Interviewer: The target is an Lrp/AsnC family transcriptional regulator from the DPANN group: MLLNKSAMVMCGCITMKAYVQVSLDSAREKEVLEKLQSLPEVIDVHILFGEWDMIAKIDLPNPEELGSFVIDKIRSLPGVKLTSTMVIAK

The starting nanobody, numbered sequentially along its chain, is: QVQLVESGGGLVQAGGSLRLSCAASGFTSDDKKMHWYRQAPGKEREWVAAIYWSSGTTHYADSVKGRFTISRDNAKNTVYLQMNSLKPEDTAVYYCNVRLIGDDPYSPDYWGQGTQVTVSS

Where do they meet?

Designer: The nanobody's CDR1, CDR2 and framework cover the target from Gln37 to Ile43, while CDR3 runs along a target strand, Cys13 to Lys17. Every structure and outcome here is computed rather than measured.

Interviewer: What does Y110D do in CDR3?

Designer: Tyr110 has no steady target contact, yet the edit is strongly disfavored by the calculation. No reliable pose emerges. Contacts don't explain this; perhaps the ring supports the loop.

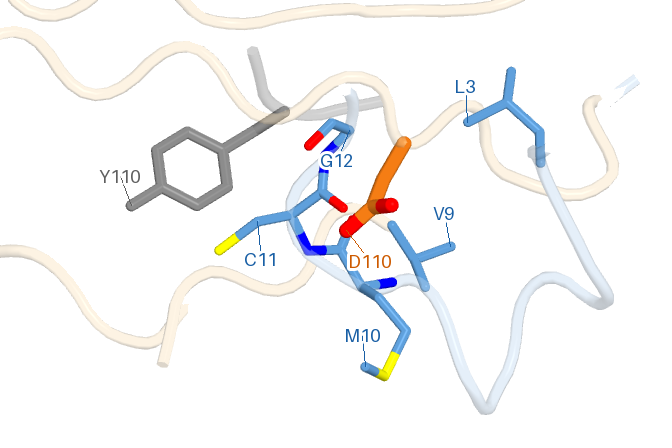
Y110D laid onto the parent's pose near target Val9 to Gly12, with the old side chain gray, the new orange and target residues blue. Dashes in these pictures mark polar contacts in a single prediction; the discussion ignores those that don't recur across predictions.

Interviewer: And D104E, in the same loop?

Designer: Asp104 hydrogen-bonds to target Lys17 through its backbone. Predicted binding is essentially unchanged. Glutamate keeps that bond, which needs no particular side chain, and binder Asp103 gains a salt bridge to target Lys57.

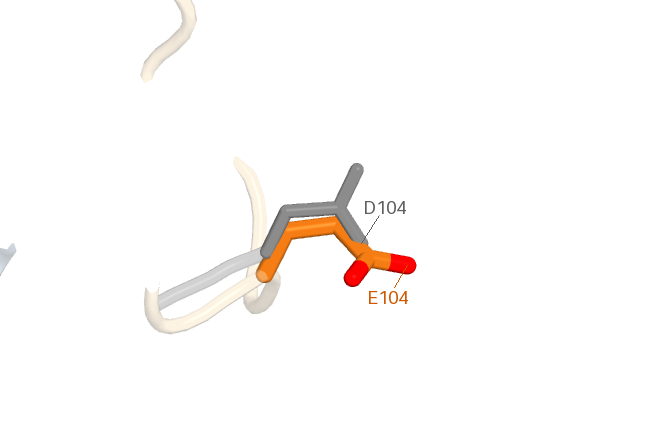
D104E, with no target residue close enough to draw.

Interviewer: What about H59Q with P108F?

Designer: His59 in CDR2 rests against target Gln37 and Ser38, and Pro108 in CDR3 against target Cys11 and Ile14. Predicted binding is much weaker. The pose becomes uncertain, and neither edit can be singled out.

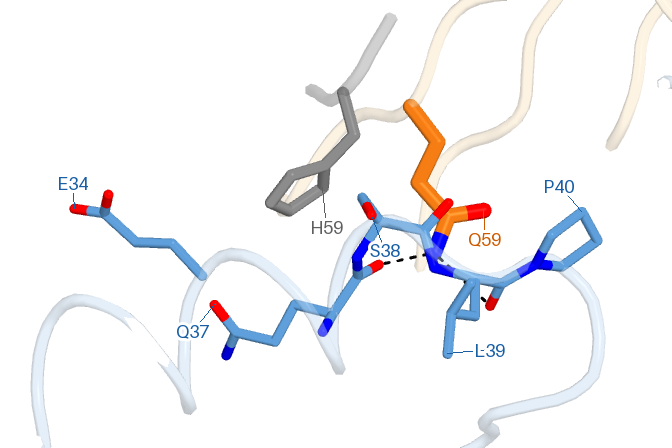
H59Q near target Gln37 and Ser38.

Interviewer: G102N adds a side chain in CDR3. What happens?

Designer: Gly102 offers only a backbone hydrogen bond to target Lys57. The predicted effect is positive, and this design becomes the parent. Asn102 keeps that bond and adds one to target Lys17, while binder Asp103 engages target Tyr19 and Lys57. These polar links probably outweigh the contacts lost elsewhere in the loop.

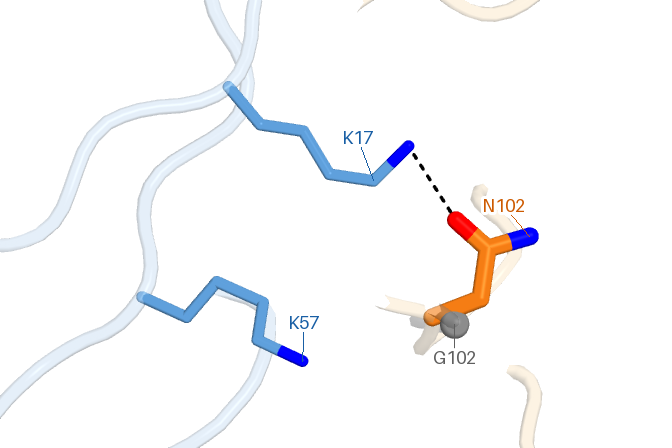
G102N with target Lys17 and Lys57.

Interviewer: And R99K, which keeps the charge?

Designer: Arg99 in CDR3 lies against target Ile43 and binds target Asp59 by a salt bridge and a hydrogen bond. The calculation favors lysine, so it carries forward. Lys99 retains only the Ile43 contact, while binder Asp109 gains a backbone bond to target Gly12. The contacts don't readily explain the gain.

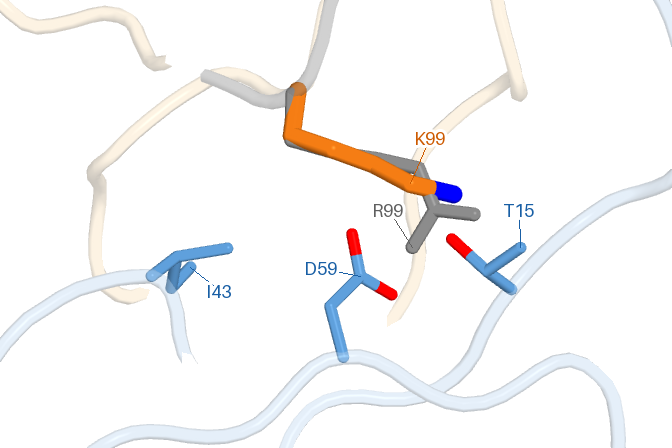
R99K with target Thr15, Ile43 and Asp59.

Interviewer: How does Y106N fare?

Designer: Tyr106 in CDR3 covers target Ile14 and Met16. The design is predicted to bind more weakly. Asparagine only grazes Ile14, and is probably too small and polar for this hydrophobic patch.

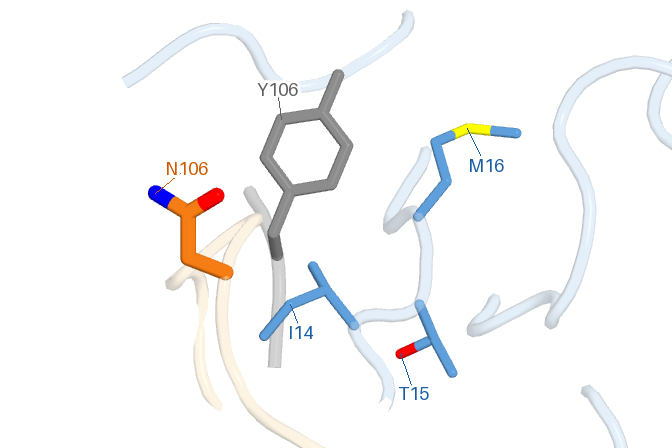
Y106N beside target Ile14, Thr15 and Met16.

Interviewer: What about Y52V in CDR2?

Designer: Tyr52 hydrogen-bonds to the target backbone at Gln37 and Val42, and leans on Gln37 and Ile43. The predicted effect is negative. Valine makes no lasting contact, presumably lacking both the reach and a polar group.

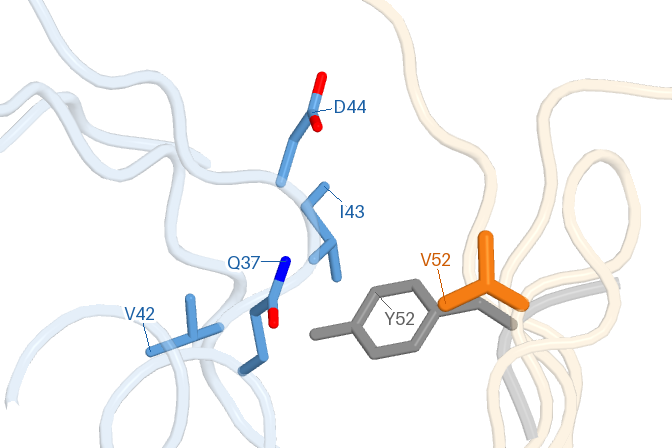
Y52V near target Gln37, Val42 and Ile43.

Interviewer: And Y52L together with P105A?

Designer: Tyr52 has those same contacts; Pro105 in CDR3 pairs backbones with target Lys17 and touches target Ile88 and Lys90. The pair is heavily disfavored by the calculation. Ala105 keeps proline's contacts, while Leu52 loses tyrosine's. That points toward position 52, though losing proline's rigidity could also matter.

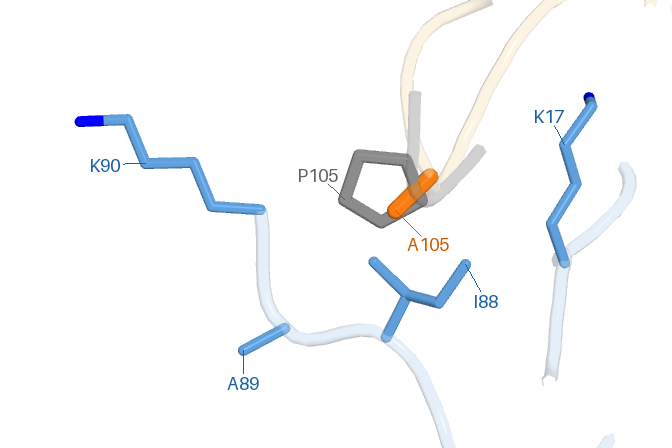
P105A with target Lys17, Ile88 and Lys90.

Interviewer: What does H59L do alone?

Designer: His59 sits against target Gln37 and Ser38. Predicted binding is far weaker. Leucine touches both, but binder Tyr52 loses its hydrogen bond to Gln37. Histidine's flat, polar ring may suit this polar helix surface better.

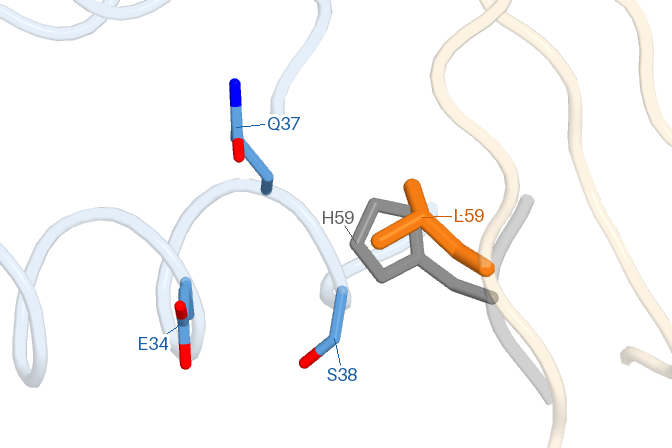
H59L beside target Glu34, Gln37 and Ser38.

Interviewer: N102D introduces a charge. With what effect?

Designer: Asn102 hydrogen-bonds to target Lys17 and, through its backbone, target Lys57. The predicted effect is neutral, so asparagine stays. Aspartate forms a salt bridge with Lys17, apparently worth no more than the hydrogen bond it replaces.

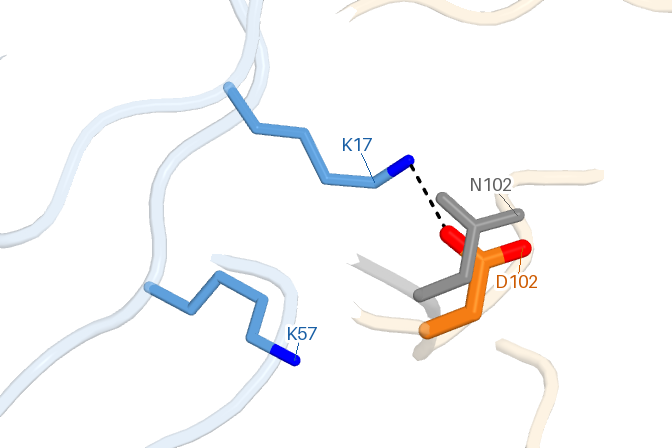
N102D with target Lys17 and Lys57.

Interviewer: And reversing the earlier edit, with N102G?

Designer: Asn102 starts with the same two lysine bonds. The calculation disfavors glycine. The side-chain bond to target Lys17 goes, as does binder Asp103's bond to target Tyr19, suggesting again that a small polar side chain helps here.

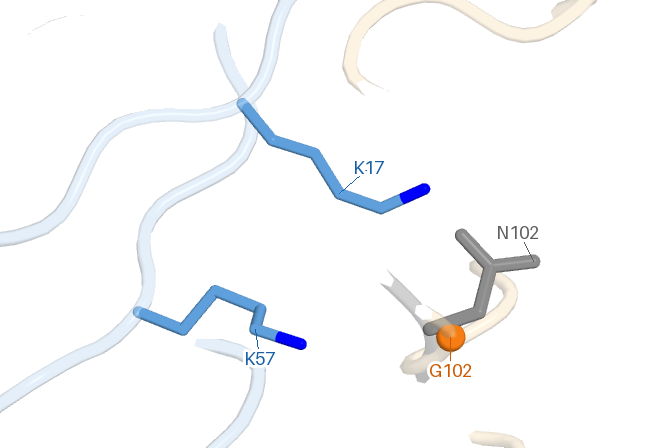
N102G with target Lys17 and Lys57.

Interviewer: What happens with Y52W?

Designer: Tyr52 spans target Gln37, Val42 and Ile43. Predicted binding holds about level, and tyrosine stays. Tryptophan keeps the Gln37 hydrogen bond, loses the Val42 one and spreads across the target from Val42 to Asp44. An aromatic ring with a hydrogen-bond donor seems to be what counts.

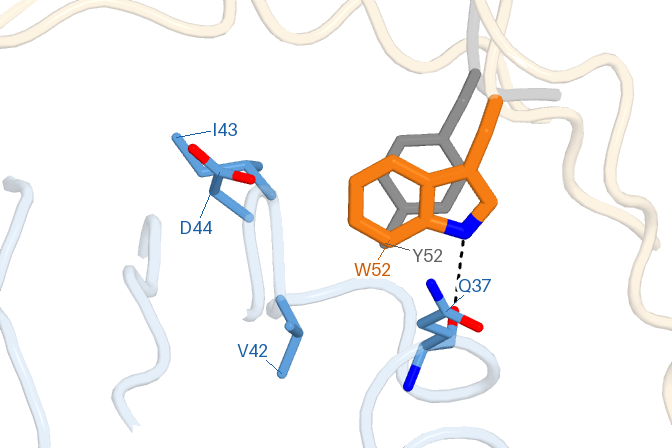
Y52W with target Gln37, Val42, Ile43 and Asp44.

Interviewer: And I101Y in CDR3?

Designer: Ile101 nestles against target Ile43 and Asp44. The design is predicted to bind much more weakly. Tyrosine keeps those contacts and adds hydrogen bonds, but binder Asn102 and Ser107 lose bonds to target Lys17 and Thr15, respectively. The bulky ring may displace the loop.

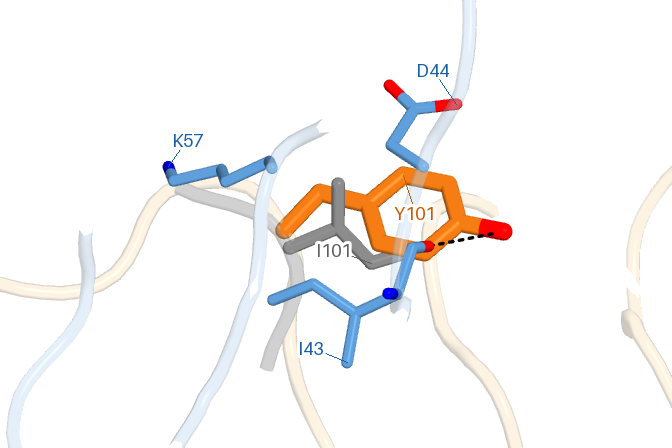
I101Y with target Ile43, Asp44 and Lys57.

Interviewer: What about N102G plus Y106T?

Designer: Asn102 engages target Lys17 and Lys57, while Tyr106 covers target Ile14 and Met16. The predicted effect is negative. Gly102 reaches both lysines through its backbone, and Thr106 touches the target from Ile14 to Met16. N102G alone is already disfavored, so threonine's share is unclear.

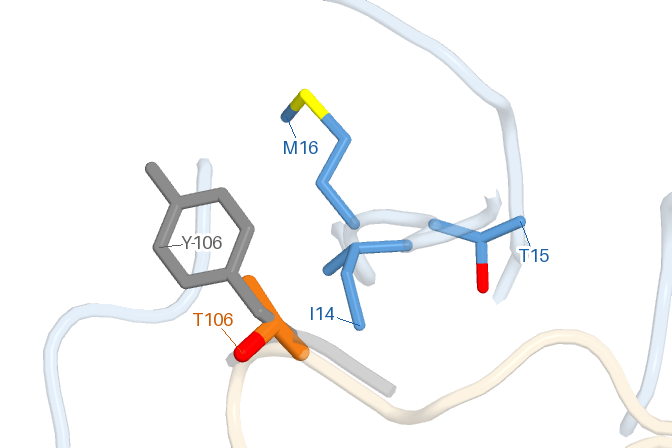
Y106T beside target Ile14, Thr15 and Met16.

Interviewer: And H35Y with D104E?

Designer: His35 in CDR1 touches target Pro40, and Asp104's backbone bonds to target Lys17. Predicted binding is stronger, making this the parent. Tyr35 keeps the Pro40 contact and hydrogen-bonds to its backbone, while Glu104 only brushes Lys17. Binder Lys99 gains a salt bridge to target Asp59, and Asn102 loses its bonds. D104E alone is neutral in the starting design, so Tyr35 is the likelier contributor, though it is never tested separately.

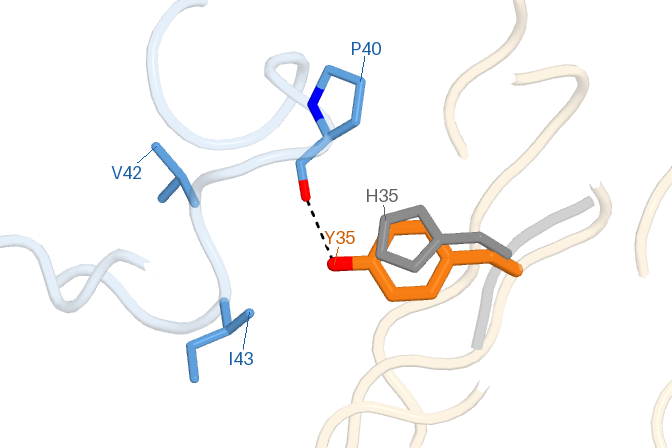
H35Y with target Pro40, Val42 and Ile43.

Interviewer: How about I101P?

Designer: Ile101 now touches target Ile43 and Asp44 and has a backbone bond to target Lys57. The edit is disfavored by the calculation. Proline keeps only the bond, and binder Tyr52 also loses Ile43, so poorer packing is the probable cost.

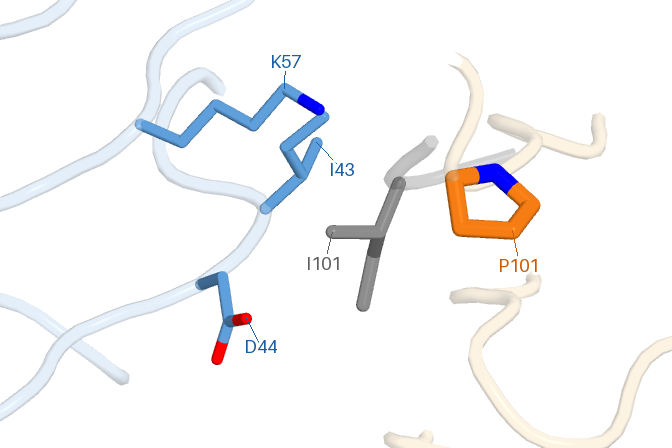
I101P with target Ile43, Asp44 and Lys57.

Interviewer: And I101V?

Designer: Ile101 begins with those same contacts. Predicted binding is about the same, so isoleucine stays. Valine preserves them all, suggesting that a compact, branched side chain suffices.

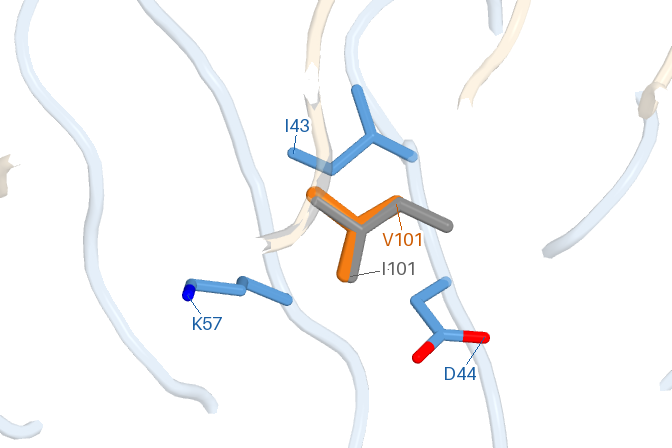
I101V with target Ile43, Asp44 and Lys57.

Interviewer: Which design is best overall?

Designer: The one carrying H35Y, R99K, G102N and D104E, which is predicted to bind much more tightly than the start, with a confidently modelled interface: QVQLVESGGGLVQAGGSLRLSCAASGFTSDDKKMYWYRQAPGKEREWVAAIYWSSGTTHYADSVKGRFTISRDNAKNTVYLQMNSLKPEDTAVYYCNVKLINDEPYSPDYWGQGTQVTVSS

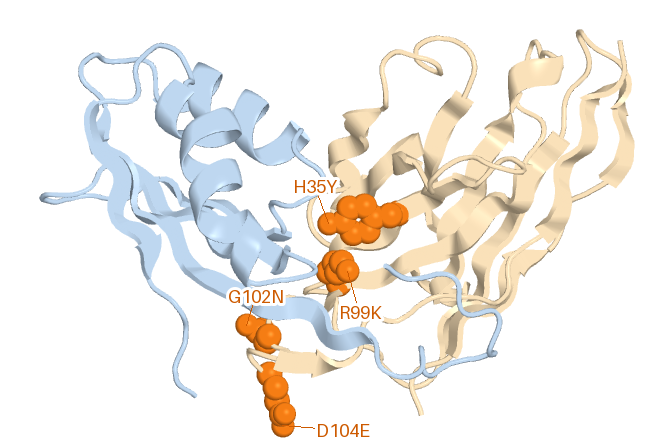
The final complex, with the target pale blue, the binder pale orange and side chains that differ from the start as orange spheres.

Interviewer: What does this target want from a binder?

Designer: Around the target's Gln37 to Val42, the predictions favor hydrogen-bond donors for the exposed backbone: binder Lys33, Tyr35, and tyrosine or tryptophan at 52. Binder Trp47 contacts target Pro40, and His59 suits the neighboring helix. Beside target Ile43, they favor isoleucine or valine at binder 101, with Lys99 reaching target Asp59.

In CDR3, Pro105, Ser107 and Asp109 pair backbones with the target strand, and Tyr106 covers its hydrophobic side chains. Asparagine or aspartate is preferred to glycine at 102, although Asn102 has no steady contact in the final model.

The predictions argue against aliphatic residues at binder 52, leucine at 59, tyrosine or proline at 101, asparagine at 106 and aspartate at 110. An added salt bridge or hydrogen bond does not by itself ensure stronger predicted binding.